# Mutating a nanobody against an Hpt domain

The target is an Hpt domain-containing protein from Chitinibacteraceae.

Target sequence: MGVEQDALRPALLDAELASVERALTEVRMQIGMDLRAELLGAFLPLLQETMQRLPVALAAGEAEQAVRYAHKLKGAALQLGAGQLADGCRQIEAAARGGLLDTAAAALPRVLQLGHGLLSRLKSQ

Starting nanobody, numbered sequentially along the chain: QVQLVESGGGLVQAGDSLRLSCAASGLTSGLEFMGWFRQAPGREREFVASINDGGFRIYGTDSVKGRFAISRDNAKNTMYLQMNSLKPEDTAVYYCAAARELTLILDWDYWGQGTQVTVSS

The two are predicted to dock like this:
Amino acid sequence: MGVEQDALRPALLDAELASVERALTEVRMQIGMDLRAELLGAFLPLLQETMQRLPVALAAGEAEQAVRYAHKLKGAALQLGAGQLADGCRQIEAAARGGLLDTAAAALPRVLQLGHGLLSRLKSQ
Amino acid sequence: QVQLVESGGGLVQAGDSLRLSCAASGLTSGLEFMGWFRQAPGREREFVASINDGGFRIYGTDSVKGRFAISRDNAKNTMYLQMNSLKPEDTAVYYCAAARELTLILDWDYWGQGTQVTVSS
Repeated sequence: MGVEQDALRPALLDAELASVERALTEVRMQIGMDLRAELLGAFLPLLQETMQRLPVALAAGEAEQAVRYAHKLKGAALQLGAGQLADGCRQIEAAARGGLLDTAAAALPRVLQLGHGLLSRLKSQ
Repeated sequence: QVQLVESGGGLVQAGDSLRLSCAASGLTSGLEFMGWFRQAPGREREFVASINDGGFRIYGTDSVKGRFAISRDNAKNTMYLQMNSLKPEDTAVYYCAAARELTLILDWDYWGQGTQVTVSS
């Protein structure tokens, strides 16, 4: 039975979301300030822009631009506790720095699936 | 080993501007994150702003939004905080912080000694 890679199992997205929510809670507890709106207000627009533009940069062979997008999202993801998203961005960044754009593109689906899941779950509501 | 030195603090009037600087020295390679905190007497330390080496910025409470701007010059290992329209409630010791790998805005590796900002009405 061949299914396309279900690259993001629901449990993996749930674990990533829980890590982000734990990070937001930890910030509130340690600083005494609820910074959820500030942290997400900075993160979500960057995530959305990167998910729109990084695939285009890779498809166009724009390695330097792909490096910049992947690096910036990696740093933001780490600050939000989104470790799996950050790891995917690290793989894309490293491959693109090495000129290995096919390798970078192969790592892209997981980043997009995590990113879309996080965007959907954190954006609303 | 990294040392952080803040400068630019002082006594000003409400409505004035100040620009704080934080210069990093020592083993500065890989300092991906820098940030500002402040602490007024009798209060807990408060997050003001952070910036990573790619220019991703986070600002703290509504009281600083639109008035403060964080920036950094990676070549000089120096971070800045432009503070405009200062209010007496901005009076505090301002601390620079830096980290090589920062998960969240909590676990900073290095801290400066602080610079006093006093805003009189």

Every structure and binding change here is a computer prediction rather than a measurement.

## 1. F33Y + W108Y

Q: Does F33Y + W108Y damage binding to the target?

A: It does; predicted binding suffers, so the starting nanobody remains the working design. F33 in CDR1 rests against target Q79, while W108 in CDR3 has no steady partner. The mutations add a hydroxyl to one ring and shrink the other. The variant cannot be placed reliably, and neither mutation can be blamed alone.

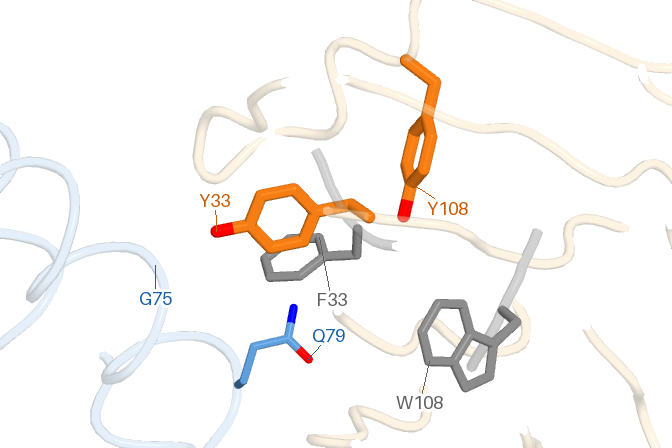
F33Y + W108Y with target G75 and Q79, showing old side chains in gray, new ones in orange and target residues in blue. Each close-up shows one of several predicted models, with close polar atoms joined by dashes; the discussion ignores those that don't recur across predictions.

## 2. L104N

Q: Where does L104N stand relative to the working design?

A: Behind it in predicted binding, and it is dropped. L104 in CDR3 lies against A23 and E26 on a target helix. Asparagine is similar in size but polar, so it may give up useful hydrophobic contact, though its placement is too uncertain to confirm this.

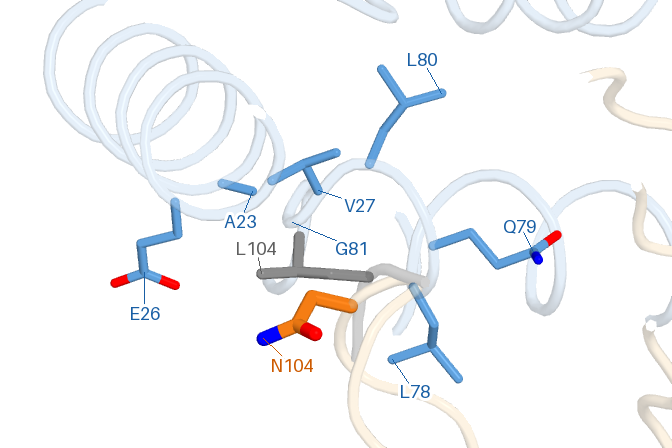
L104N with target A23, E26, V27 and L78 to G81.

## 3. I105R

Q: Would you expect I105R to help the nanobody engage the target?

A: No, it is predicted to hinder engagement, and isoleucine stays. I105 in CDR3 meets target V27 and I31, both hydrophobic. No dependable pose emerges for the variant, but a long, charged arginine is plausibly a poor match for that greasy surface.

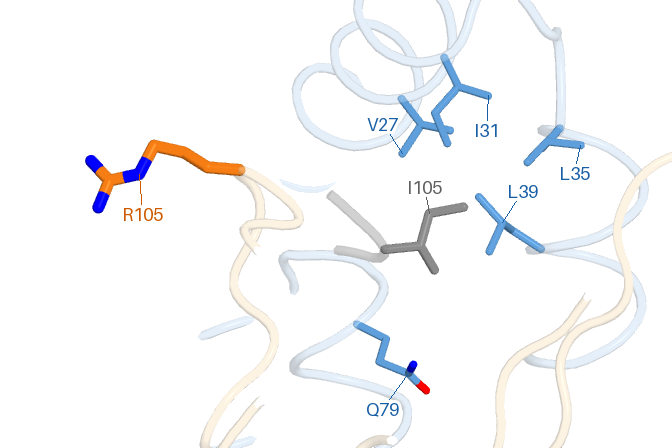
I105R laid onto the earlier design's pose, with target V27, I31, L35, L39 and Q79.

## 4. G54S + E101D

Q: Does G54S + E101D retain less affinity than the working design?

A: No, it is predicted to hold more, and it becomes the working design. G54 in CDR2 only grazes target H71 and K72, whereas serine supplies a small side chain that settles against K72. In CDR3, E101 has no steady contact, and the shorter D101 keeps the charge while brushing target L78. The firmer K72 contact is a tempting explanation, but the mutations are not tested separately.

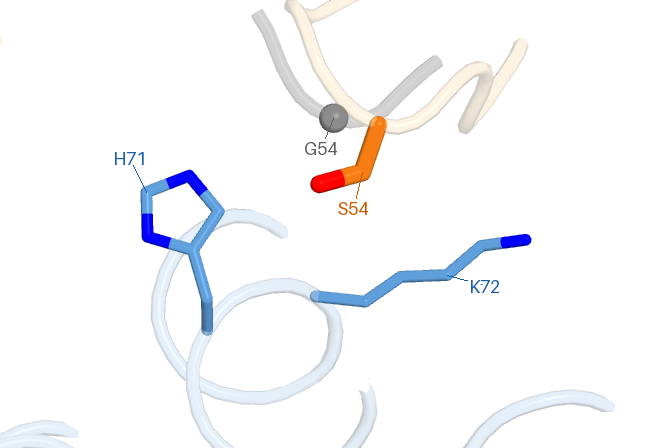
G54S beside target H71 and K72.

## 5. L104N

Q: With S54 and D101 in place, does L104N damage binding?

A: It does; predicted binding suffers badly, and the mutation is set aside. In this working design, L104 nestles among target A23, E26, V27 and L80, and its backbone hydrogen-bonds to that of target L78. The variant has no trustworthy pose. Leucine's broader contacts may explain why replacing it costs more than in design 2.

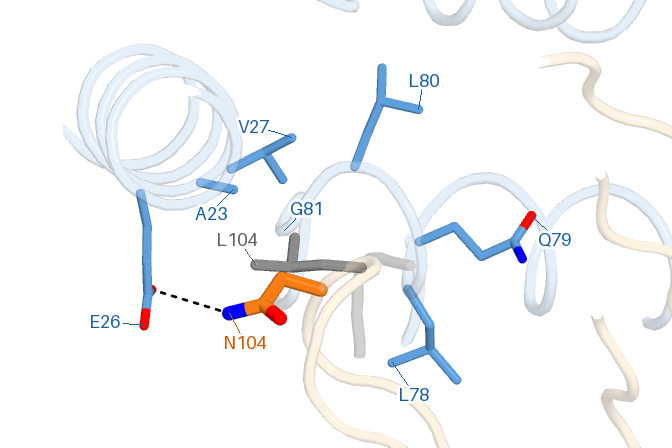
L104N with target A23, E26, V27, L78 and L80.

## 6. I105A

Q: How does I105A compare with the working design in binding the target?

A: It is predicted to fall far behind and is not kept. Binder I105 now touches target V27, I31 and L35. Alanine's lone methyl group probably cannot fill the same space, although where this variant sits is unresolved. Together with design 3, this suggests that the position needs hydrophobic bulk.

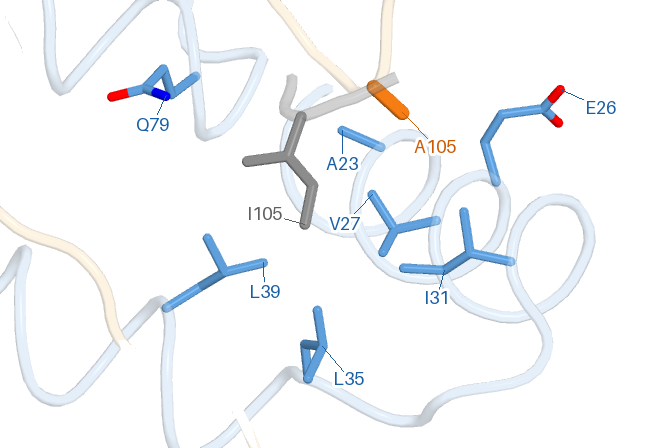
I105A overlaid on the earlier design's pose, with target residues including V27, I31 and L35.

## 7. Y59L + L104V

Q: Should Y59L + L104V help the nanobody engage the target?

A: No, modelled engagement weakens, and both mutations are discarded. Y59 in CDR2 only skims target E38, while binder L104 contacts target A23, E26, V27 and L80. Valine is hydrophobic but shorter and may not reach as well. With an uncertain pose and the ring at 59 also gone, the cause stays open.

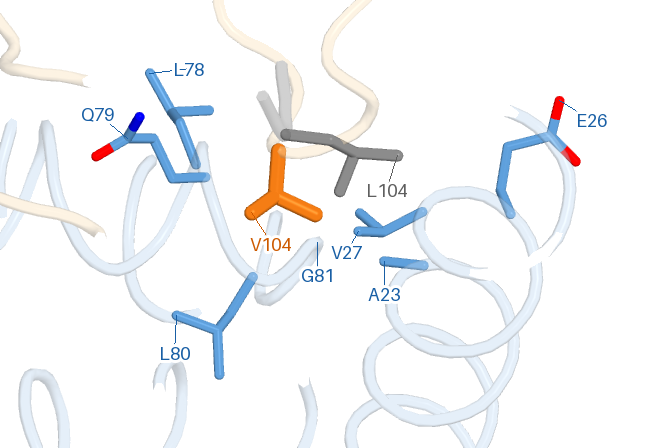
L104V with target A23, E26, V27 and L80.

## 8. F56M + L104K

Q: Does F56M + L104K hold less affinity than the working design?

A: Yes, far less by prediction, so the working design stands. F56 in CDR2 sets its ring against target A42, F43, L46 and A76. Methionine trades that flat ring for a flexible chain, while lysine brings a charge to the largely hydrophobic site of L104. Either could be costly, and no convincing pose is available to tell them apart.

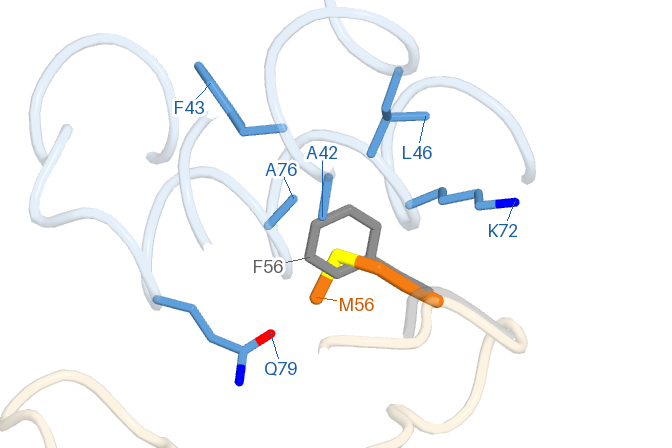
F56M laid onto the earlier design's pose, with target A42, F43, L46 and A76.

## 9. L104N + W108Y

Q: Is L104N + W108Y harmful to binding?

A: It isn't; predicted binding improves greatly, and this becomes the working design. N104 keeps leucine's contact with target A23 and forms a hydrogen bond to target E26, a natural partner for an amide. It gives up the packing against target V27 and L80 and the backbone bond to L78. Y108 lightly touches target Q79, where W108 has no steady contact.

Elsewhere, binder E32 gains a salt bridge with target K74, binder F33 reaches target L78, and binder F47 meets target M33, while binder L106 leaves target E26. This design differs from design 5 only by W108Y, so tyrosine is what makes the difference when N104 is present. Its faint contact does not explain so large an effect; perhaps the smaller ring lets CDR3 settle differently.

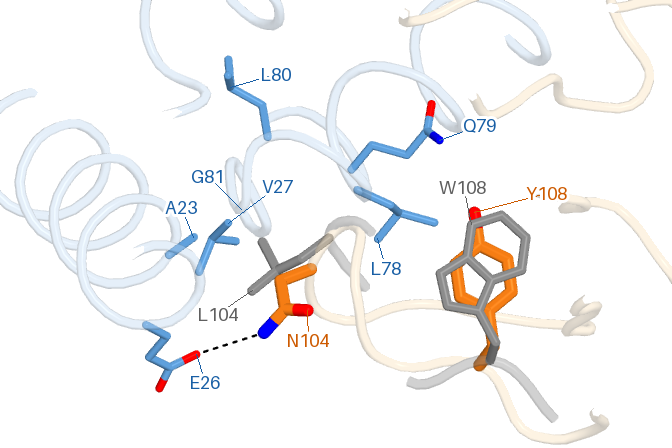
L104N + W108Y with target A23, E26, V27, L78 and Q79.

## 10. L102F + N104V

Q: Where does L102F + N104V stand against the working design?

A: Far behind in predicted binding, and it is dropped. L102 in CDR3 leans on target Q79, and binder N104 touches target A23 and bonds to E26. Valine's side chain cannot form that hydrogen bond, and phenylalanine may crowd Q79. Both ideas are inferences, since the variant finds no reliable placement.

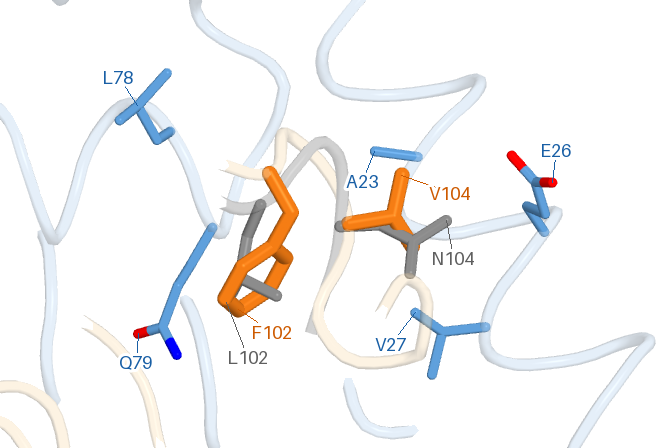
L102F + N104V with target A23, E26, V27, L78 and Q79.

## 11. F56P + N104G

Q: Would you expect F56P + N104G to aid engagement?

A: No, it is predicted to hinder it severely, and neither mutation is kept. Proline removes the ring that covers target A42, F43, L46, K72 and A76, and it constrains the CDR2 backbone. Glycine removes the amide that bonds to target E26. The resulting complex is uncertain, and either loss could account for the decline.

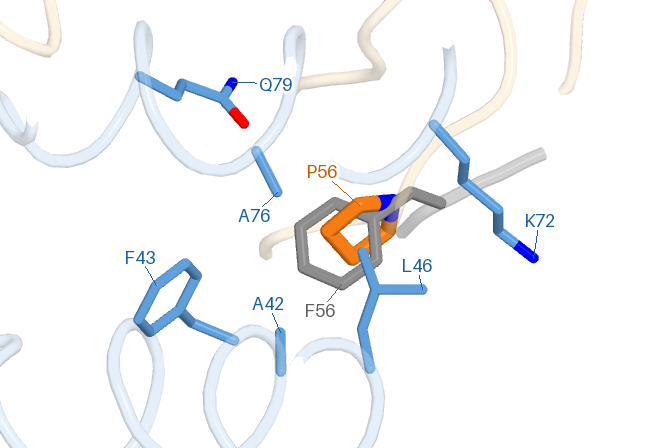
F56P with target A42, F43, L46, K72 and A76.

## 12. R57G + D101L

Q: Does R57G + D101L retain less affinity than the working design?

A: Yes, its computed affinity is much lower, and it is set aside. Position 57 in CDR2 just brushes target A42 as either residue. L101 sits more firmly against target L78 than D101 does, and binder N52 gains a hydrogen bond to target Q79 as binder L102 loses its contact there. These contacts do not explain the drop. Glycine may loosen CDR2, or the lost charges may matter.

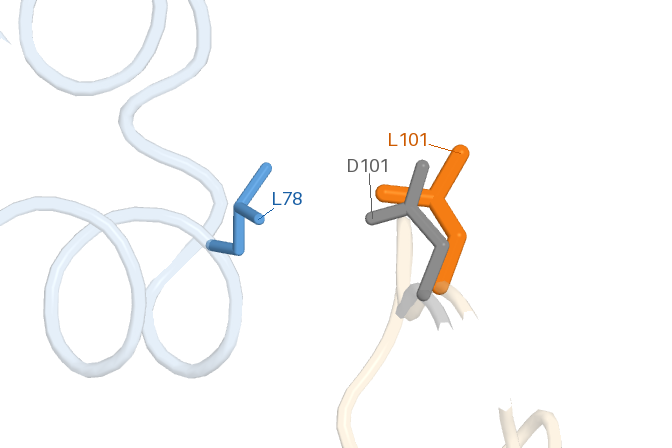
D101L beside target L78.

## 13. I58R + Y108I

Q: Does I58R + Y108I damage binding?

A: It does; predicted binding suffers heavily, and the working design is unchanged. I58 in CDR2 lies against target L39 and Q79, and binder Y108 grazes Q79. Arginine may bring unwelcome charge next to L39, while isoleucine removes the tyrosine that matters in design 9. No clear pose emerges to separate these possibilities.

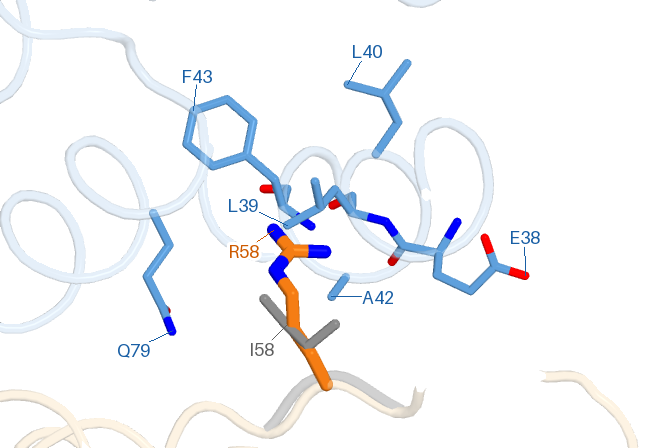
I58R overlaid on the earlier design's pose, with target E38, L39, A42 and Q79.

## 14. L106V

Q: Where does L106V place relative to the working design?

A: Far ahead in predicted binding, and it becomes the working design. Leucine and valine at this CDR3 position both contact target V27, Q30 and I31, so the visible changes lie elsewhere. Binder N52 gains a hydrogen bond to target Q79, and binder N104 reaches target V27. Meanwhile binder I58 leaves target L39 and Q79, and binder L102 also leaves Q79.

The shorter, branched valine may let the loop seat better while preserving hydrophobic contact. The N52 bond is no guarantee of a gain, since it also appears in design 12.

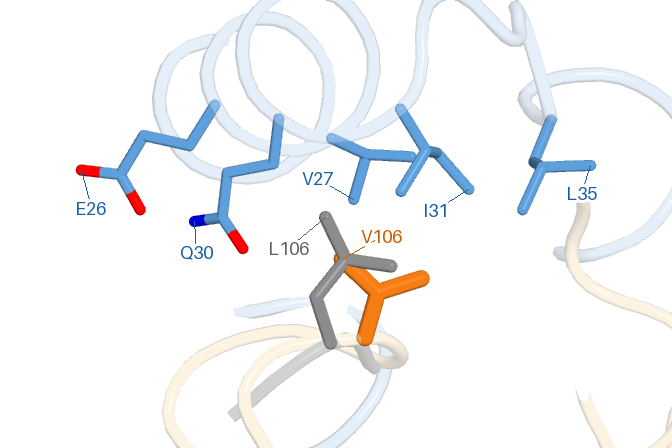
L106V with target E26, V27, Q30, I31 and L35.

## 15. I105A

Q: With V106 in place, would you expect I105A to help?

A: No, it is expected to hinder engagement, and I105 stays. By now I105 lies against target L39 and Q79, with a backbone-to-backbone hydrogen bond to Q79. Alanine keeps that bond and the L39 contact but loses the packing against Q79, and binder N52 loses its hydrogen bond there too.

Binder I58, L102 and D107 gain contacts with target L39, Q79 and Q30, respectively, without making up the difference. Bulk at 105 seems to matter even after its partners change.

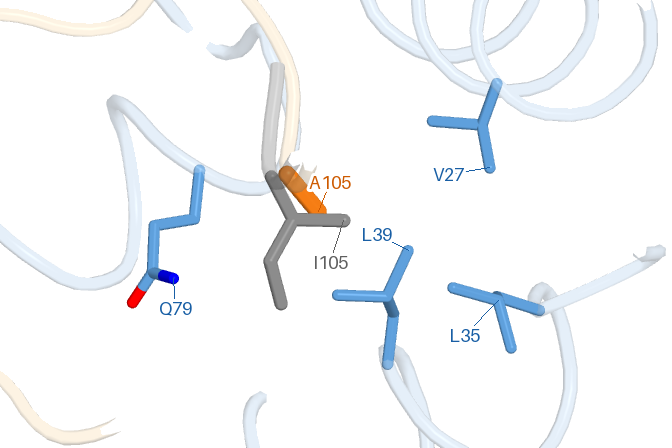
I105A with target V27, L35, L39 and Q79.

## 16. F33Y + N52P

Q: Does F33Y + N52P keep less affinity than the working design?

A: Yes, it is predicted to keep far less, and it is discarded. Binder F33 fits against target G75, L78 and Q79, where an added hydroxyl may lack room. Proline at 52 in CDR2 removes the amide that bonds to target Q79. The variant cannot be positioned with confidence, and although both designs containing F33Y lose, that mutation is never tested alone.

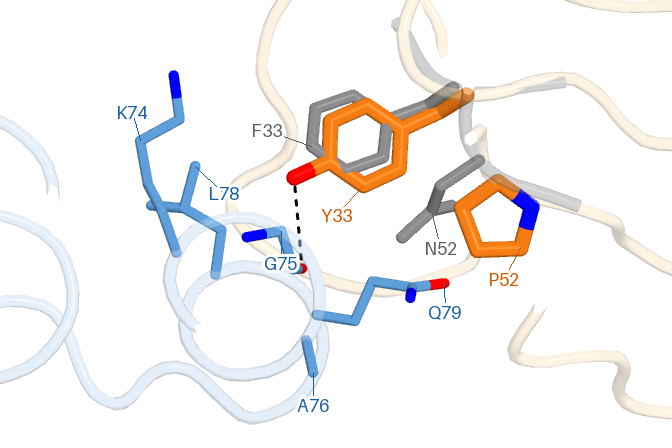
F33Y + N52P with target K74, G75, A76, L78 and Q79.

## What this target wants

The best design is design 14, which carries G54S + E101D + L104N + L106V + W108Y. It is predicted to bind far better than the starting nanobody, and its interface is modelled with confidence.

Final sequence: QVQLVESGGGLVQAGDSLRLSCAASGLTSGLEFMGWFRQAPGREREFVASINDSGFRIYGTDSVKGRFAISRDNAKNTMYLQMNSLKPEDTAVYYCAAARDLTNIVDYDYWGQGTQVTVSS

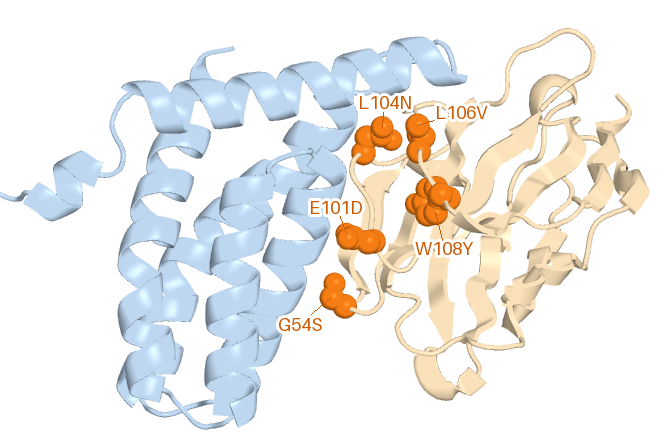
The final complex, with the target in pale blue, the nanobody in pale orange and side chains that differ from the start as orange spheres.

In CDR3, the predictions favor a bulky hydrophobic I105 against target L39 and Q79, and a compact V106 against target V27, Q30 and I31. They favor N104, bonded to target E26, when Y108 accompanies it; with W108, leucine does better.

In the other loops, the favored design sets aromatic F33 on target G75, L78 and Q79, and aromatic F56 on target A42, L46, K72 and A76. Polar residues surround these rings. Binder S50 and N52 hydrogen-bond to target Q79, binder D53 bonds to target H71, the small binder S54 meets target K72, and binder E32 pairs with target K74. The framework contributes too, with E46 and F47 against target M33, though neither is mutated here.

The predictions argue most directly against alanine or arginine at 105, and against N104 without Y108. Evidence from paired mutations also cautions against replacing F33 or F56, putting proline or glycine into CDR2, and placing a positive charge at 58 or 104.